# Binding an acidic edge: a minibinder for a bacterial protein

How does a small protein grip a surface where acidic side chains surround aromatic rings and an exposed strand edge? Charges and backbone groups that lose their water need new partners, while nonpolar patches need a close fit. The target posing this problem is a bacterial regulator of ribonuclease activity B domain-containing protein.

Target sequence: MVYPNDADGHGLRRVAAGGSDMSQPMEIDFFIAVPDKKSGEAIAAKIELLGYKTKLSLDSESDEWTCYCSRFMVPTYASVVECQTELNHLSKEFGGYSDGWGTFGNVESN

Starting binder, 65 residues: MTREEILRRAIRRYENDGYTAEIDIEDPKTLTFYLYPRRRPDGSRPQPFIVHRSKKFLEALEAAQ

Computed backbone of the complex, before any changes:
């Protein structure tokens, strides 16, 4: 699989190198940085309407809030970029922004 | 904040959550962390959670001294 030489492309390359089947879906967590708990709750409610699972978490080291937005999806470059763009756009009005993404891949999937 | 401090803070965050965190140092624009959970009771190692930080994090890294 050929991916662009940018942050998301490198990320997908690393997921593939770990043995994941990039033609099959996997659970992907998208990270939204939020300024406080109330903003995180408002963002999460809107994002759940788009079909994501959400979890709001406080990082005790930095006192920073993150909204984890999870979707089971085929991990194409286009889809990963589109999800981040959509979530970032939605989050701006609440002071939030897209802060990356992560996955366990699908090597050990059910 | 220096590059080292930014990266160390990110690693500490993940370690406080119970992971062993590693950075992909082969990429000078480091955006990837590997978060290894605890080993299973049988001693086997689960697949790591692979974290890819945003362009905003990379911009902060590039701006650091």
């Amino acid at each position: 699989m050929v991916y662009p030489n940018d942050a998301d492309g490198h990320g997908l390359r690393r997921v593939a190198a770990g043995g994941s089947d990039m033609s099959q879906p996997m659970e992907i967590d998208f990270f939204i940085a939020v300024p406080d708990k109330k903003s995180g709750e408002a963002i999460a409610a809107k994002i759940e309407l788009l079909g994501y699972k959400t979890k709001l978490s406080l990082d005790s080291e930095s006192d920073e809030w993150t909204c984890y937005c999870s979707r089971f999806m085929v991990p194409t470059y286009a889809s990963v970029v589109e999800c981040q763009t959509e979530l970032n756009h939605l989050s701006k009005e609440f002071g939030g922004y897209s802060d990356g993404w992560g996955t366990f891949g699908n090597v050990e999937s059910n | 904040m220096t590059r080292e401090e930014i990266l160390r803070r990110a690693i500490r965050r993940y370690e406080n959550d119970g992971y062993t965190a590693e950075i992909d140092i082969e990429d000078p624009k480091t955006l990837t962390f590997y978060l290894y959970p605890r080993r299973r009771p049988d001693g086997s190692r689960p697949q790591p959670f692979i974290v890819h930080r945003s362009k905003k994090f990379l911009e902060a890294l590039e701006a650091a001294q």

All structures and outcomes here are computed predictions, plausible but untested by experiment. Each mutant is made from the working design, the best so far. Residues belong to the binder unless labelled as the target's.

## Mutant 1

Would you expect D to Y at position 24 and R to N at position 53 to help this binder engage the target?

Result: No, they should greatly hinder predicted engagement. Loop residue D24 forms a salt bridge with target R14, and R53, on strand 3, forms one with target D99. Neutral replacements cannot keep those charge pairs, which may explain why no reliable binding pose emerges.

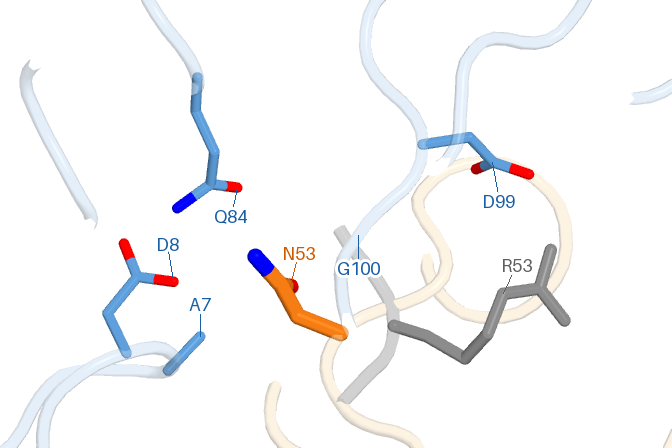
R to N at position 53, with the old side chain gray, the new one orange and target residues, including D99 and G100, blue. Here and below, any dashes link polar atoms that lie close in one sampled model; the description keeps to bonds found in a majority of the models.

## Mutant 2

Would a mutant with E to H at position 26 and F to L at position 49 be preferred over the working design?

Result: No, the working design is predicted to bind far better. F49, on strand 3, rests against target D29, F31 and G102 through F104, whereas loop residue E26 has no steady contact. The mutant cannot be placed confidently, and losing the broad aromatic ring seems the likelier cause.

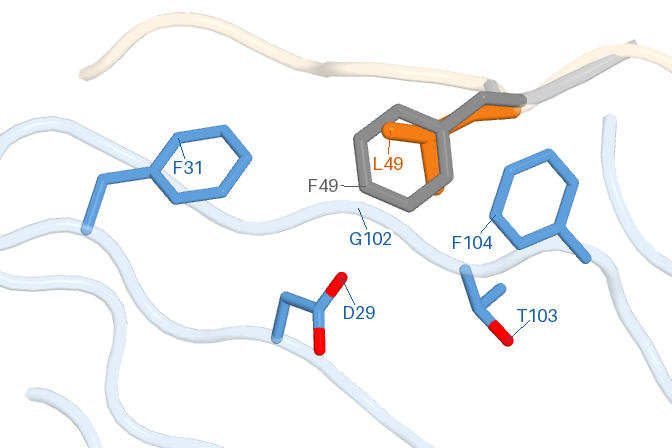
F to L at position 49, beside target D29, F31 and F104.

## Mutant 3

Do I to A at position 50 and K to R at position 56 undermine what the working design does well?

Result: Yes, they weaken predicted binding. I50 touches target V15 and pairs its backbone with target T103, while K56, on helix 2, lies against target Y97. The new pose is uncertain, but alanine may be too short to maintain the packing.

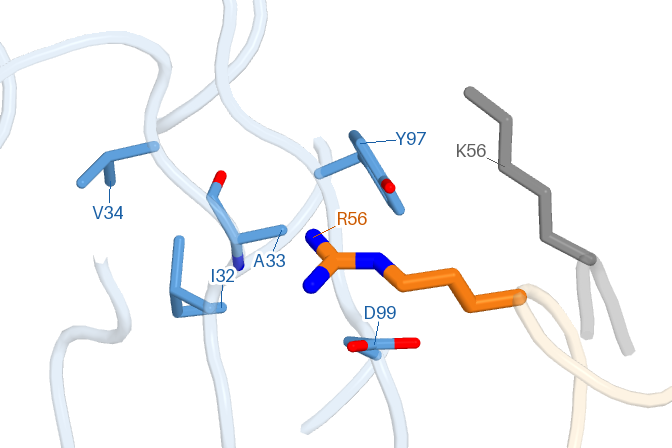
K to R at position 56 near target Y97 and D99, with the mutant laid onto the earlier pose.

## Mutant 4

What is your estimate: do D to V at position 27 and F to T at position 49 improve, impair or maintain binding?

Result: They likely impair it severely, with no dependable pose predicted. Loop residue D27 only grazes target H10, so suspicion again falls on position 49, where small, polar threonine probably cannot cover the same surface as a ring.

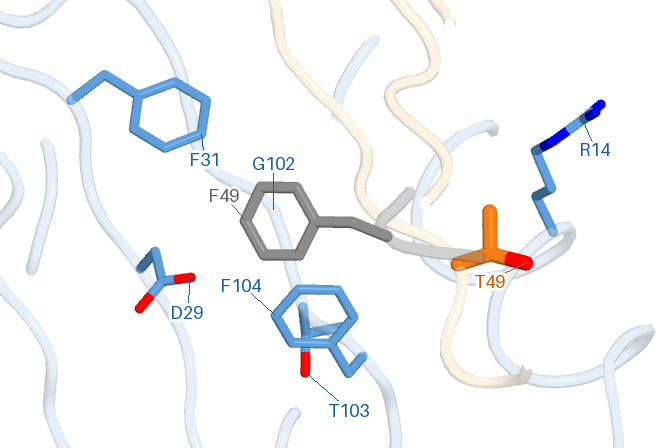
F to T at position 49, beside target D29, F31 and F104.

## Mutant 5

True or false: D to E at position 17, K to R at position 56 and F to R at position 57 would favor binding?

Result: False; they are predicted to disfavor it. Position 17, on helix 1, still has no steady contact, and R56 keeps the packing on target Y97. On helix 2, R57 gains salt bridges to target E64 and D99 where F57 had no steady partner. Elsewhere, other contacts form, although R13 loses its hydrogen bond to target T66. These changes do not readily explain the decline.

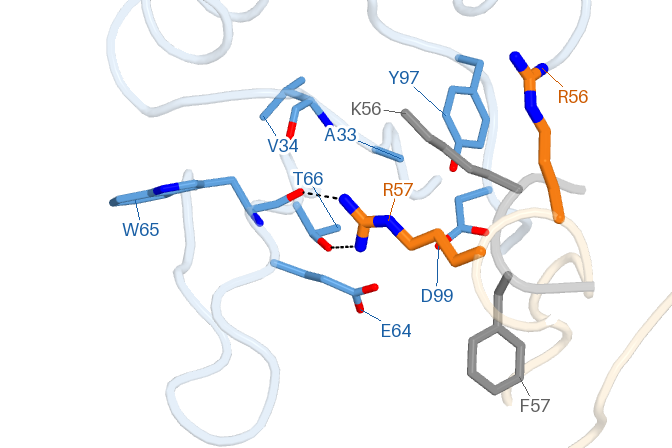
F to R at position 57 and K to R at position 56 near target E64, Y97 and D99, with the old binder laid onto the new pose.

## Mutant 6

Is a mutant with R to W at position 12, R to Q at position 13 and R to D at position 53 a poorer binder than the working design?

Result: Yes, it is predicted to be far poorer. R12 and R13, on helix 1, pair with target E61 and D59, and R53 with target D99. No convincing pose remains, plausibly because these positive charges vanish and D53 brings a negative one toward an acidic surface.

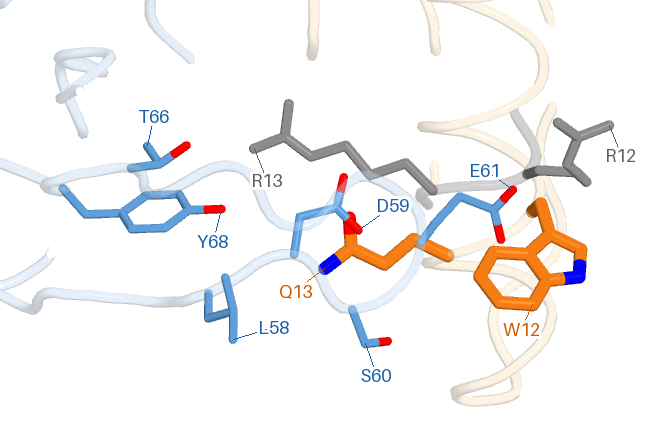
R to Q at position 13 and R to W at position 12 near target D59, E61 and T66, with the mutant laid onto the earlier pose.

## Mutant 7

Would you expect Q to N at position 47 and R to Y at position 53 to help engagement?

Result: No, modelled engagement falls sharply. Loop residue Q47 lies against target V107 and E108, and R53 pairs with target D99. The mutant has no settled pose. Losing the arginine is again a plausible cause, though the shorter side chain at 47 may contribute.

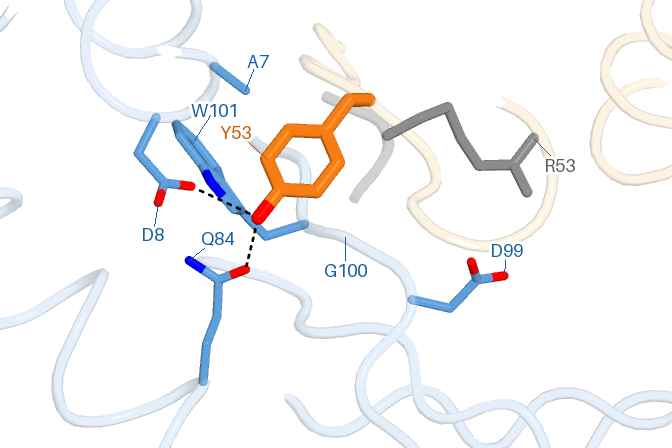
R to Y at position 53, near target D99, G100 and W101.

## Mutant 8

Would a mutant with F to Y at position 49 and K to R at position 56 be preferred?

Result: No; the two are predicted to bind about equally, so the starting binder remains the working design. Y49 keeps most of the ring's packing and hydrogen-bonds to target D29, but loses contact with target F31. R56 meets target Y97 as lysine does. Both conservative mutations appear tolerated, at least together.

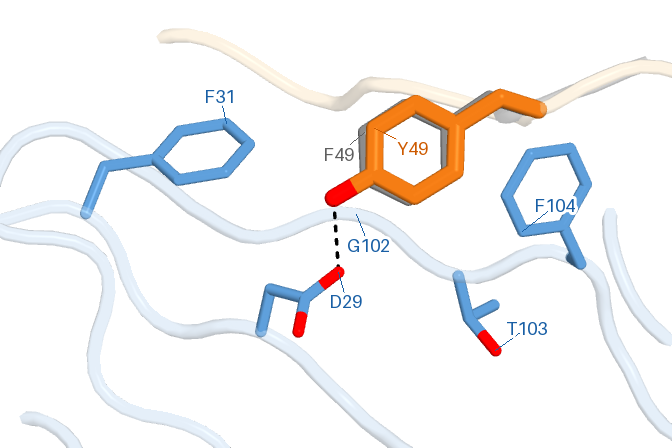
F to Y at position 49, beside target D29, F31 and F104.

## Mutant 9

Do R to K at position 13, D to L at position 24 and I to L at position 50 undermine the working design?

Result: Yes, predicted binding weakens and the pose becomes uncertain. L24 cannot form the salt bridge to target R14. Lysine may not reproduce R13's bonds to target D59 and T66, and leucine's different branching at 50 may fit target V15 less well.

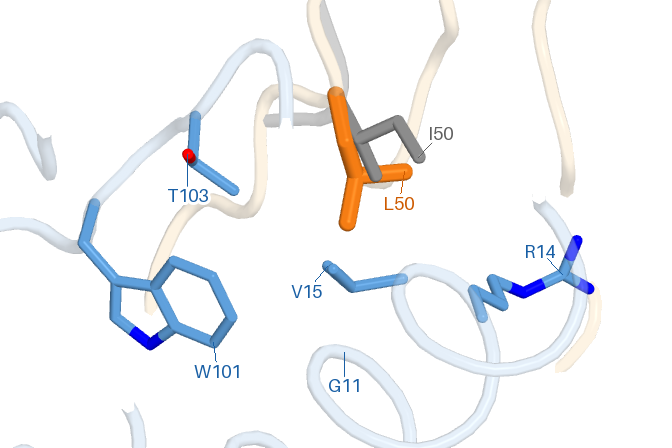
I to L at position 50, near target R14, V15 and T103.

## Mutant 10

Do Y to W at position 34, I to N at position 50 and H to Y at position 52 improve, impair or maintain binding?

Result: They are expected to impair it greatly. Y34, on strand 2, only brushes target R14, while I50 meets target V15 and H52, on strand 3, sits against target G11 and W101. No trustworthy pose emerges; a polar group at 50 or a larger ring at 52 could disturb the strand's fit.

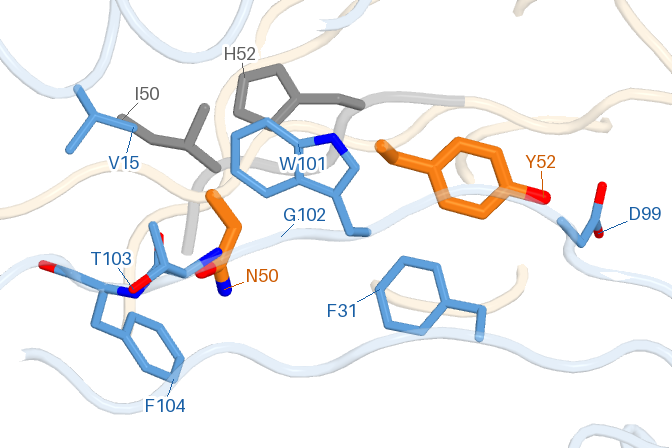
H to Y at position 52 and I to N at position 50, near target V15, W101 and T103.

## Mutant 11

True or false: P to L at position 48, S to N at position 54 and K to D at position 56 would favor binding?

Result: False; predicted binding is much worse, with no clear pose. In the loops flanking strand 3, P48 makes little contact, but S54 hydrogen-bonds to target D99. Asparagine may upset that bond, while D56 swaps the long chain lying on target Y97 for a short acid near an acidic patch.

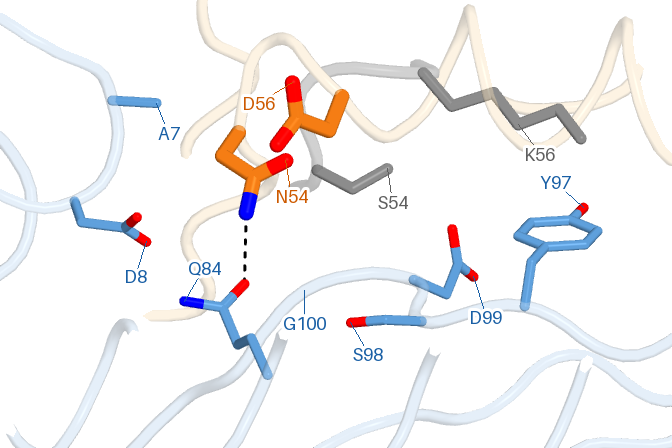
S to N at position 54 and K to D at position 56, near target Y97 and D99.

## Mutant 12

Is a mutant with R to N at position 40 and I to T at position 50 a poorer binder?

Result: Yes, it is computed to be much poorer, and its placement is unreliable. Asparagine cannot replace the salt bridge from loop residue R40 to target E108, and threonine offers target V15 less nonpolar surface. Either loss could be responsible.

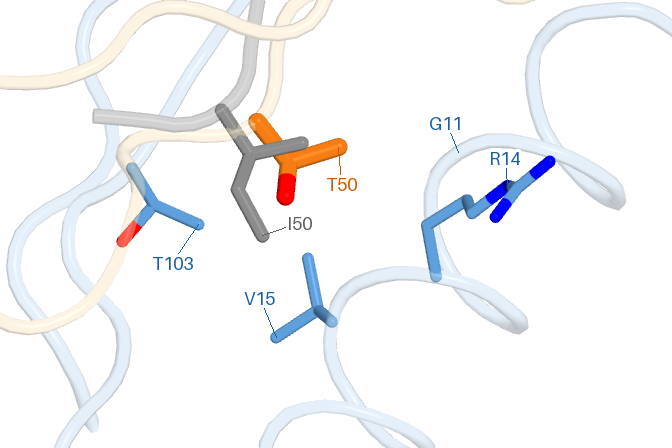
I to T at position 50, near target R14, V15 and T103.

## Mutant 13

Would you expect T to I at position 32, Q to P at position 47 and F to Y at position 49 to help engagement?

Result: Yes, predicted engagement improves greatly, and this becomes the working design. On strand 2, T32 scarcely reaches target R14, whereas I32 packs against target H10 and R14. P47 still touches target E108, giving up a backbone hydrogen bond and the contact with target V107, but may stiffen the loop. Y49 hydrogen-bonds to target D29, this time keeping target F31. Elsewhere, R9 gains a salt bridge to target E61. Since mutant 8 carries Y49 without a gain, the other mutations probably matter, though none is tested alone.

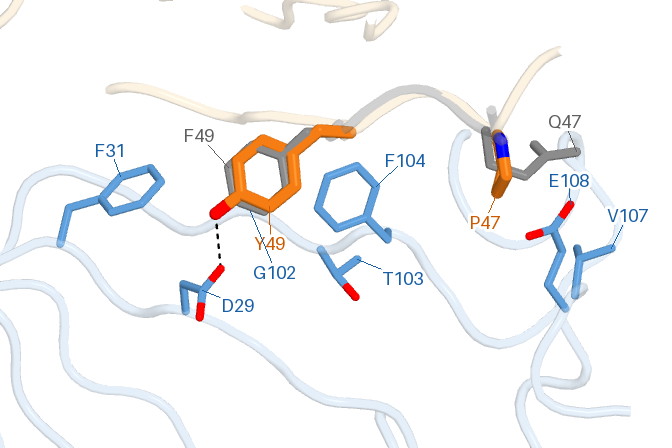
F to Y at position 49 and Q to P at position 47, near target D29, F31, F104 and E108.

## Mutant 14

Would a mutant with D to I at position 27, S to T at position 54 and F to R at position 57 be preferred?

Result: No, the working design is expected to bind far better. Position 27 trades a hydrogen bond to target H10 for packing on target A7, and T54 still bonds to target D99. Where F57 makes only glancing contact, R57 hydrogen-bonds to target V34, W65 and T66. However, R9 loses its salt bridge, T30 leaves target H10 and I32 leaves target R14, losses that may outweigh the gains.

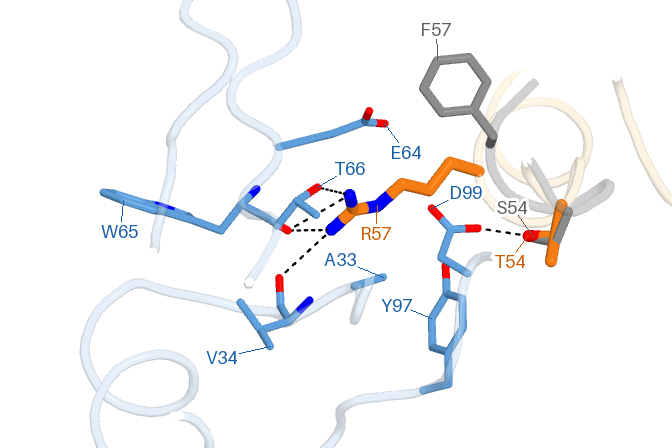
F to R at position 57 and S to T at position 54, near target E64, T66 and D99.

## Mutant 15

Do T to N at position 30 and H to M at position 52 undermine what the working design does well?

Result: No, they build on it, improving predicted binding, and both are carried forward. M52 keeps histidine's contact with target A7 and its backbone pairing with target W101, and adds packing on that tryptophan. In the loop, N30 gives up threonine's contacts with target A7 and H10. Flexible, nonpolar methionine is the more obvious explanation, but the two effects cannot be separated.

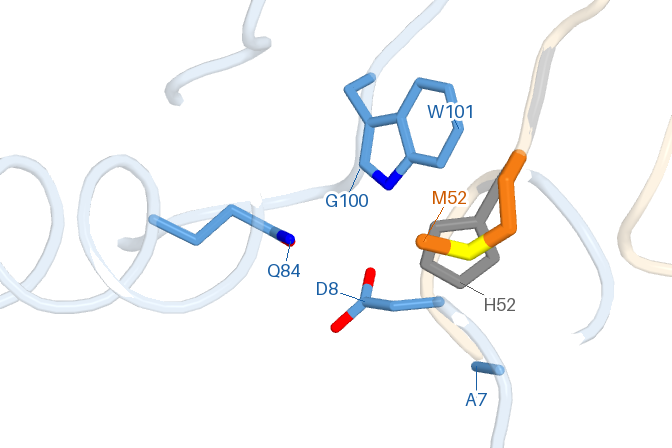
H to M at position 52, near target A7 and W101.

## Mutant 16

Do P to Q at position 48, V to W at position 51 and S to H at position 54 improve, impair or maintain binding?

Result: They likely impair it badly, and no secure pose is predicted. V51 rests on target F31 and S54 bonds to target D99, so bulky rings may crowd both sites. P48 only skims target T103 and F104, but replacing it could loosen the loop.

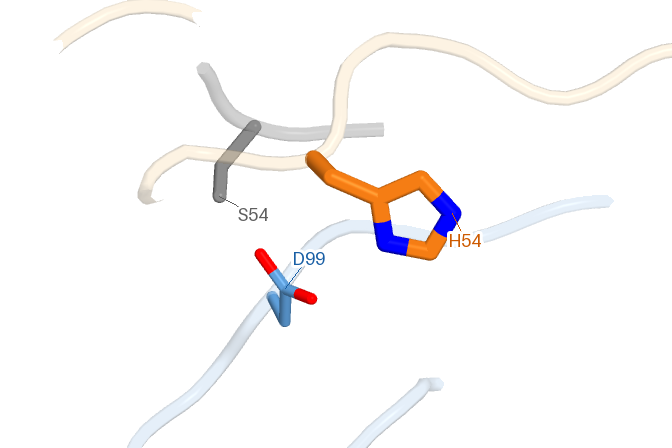
S to H at position 54, beside target D99.

## What the target wants

The best design is mutant 15, predicted to bind far better than the start. It carries I32, P47 and Y49 from mutant 13, plus N30 and M52.

Final sequence: MTREEILRRAIRRYENDGYTAEIDIEDPKNLIFYLYPRRRPDGSRPPPYIVMRSKKFLEALEAAQ

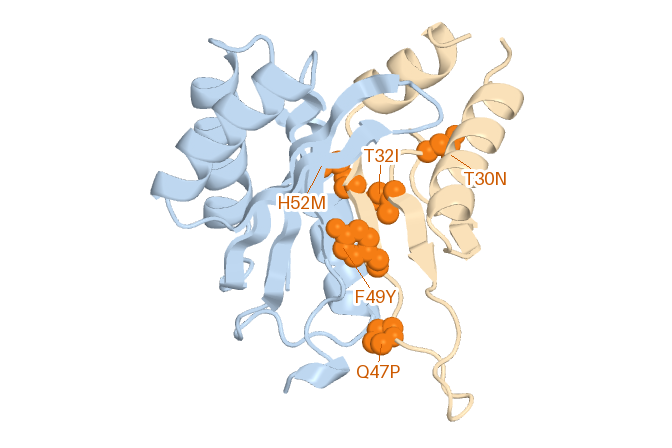
The final complex, with the target pale blue, the binder pale orange and side chains that differ from the start as orange spheres.

The predictions favor a binder strand whose backbone at positions 50 and 52 pairs with target T103 and W101. Along it, they favor an aromatic ring at 49, isoleucine at 50, compact valine at 51 and methionine at 52, with proline at 47 and small, polar serine at 54 on either side. Nonpolar I32 adds packing against the target helix.

Around this core, they favor complementary charges: arginines at 9, 12 and 13 for target E61 and D59, R53 for target D99, R40 for target E108 and D24 for target R14.

They disfavor mutants that remove these charges, lose the ring at 49, replace I50, add bulk at 51 and 54, or put arginine at 57 despite its extra contacts. Because every mutant combines mutations, each single-position preference remains an inference.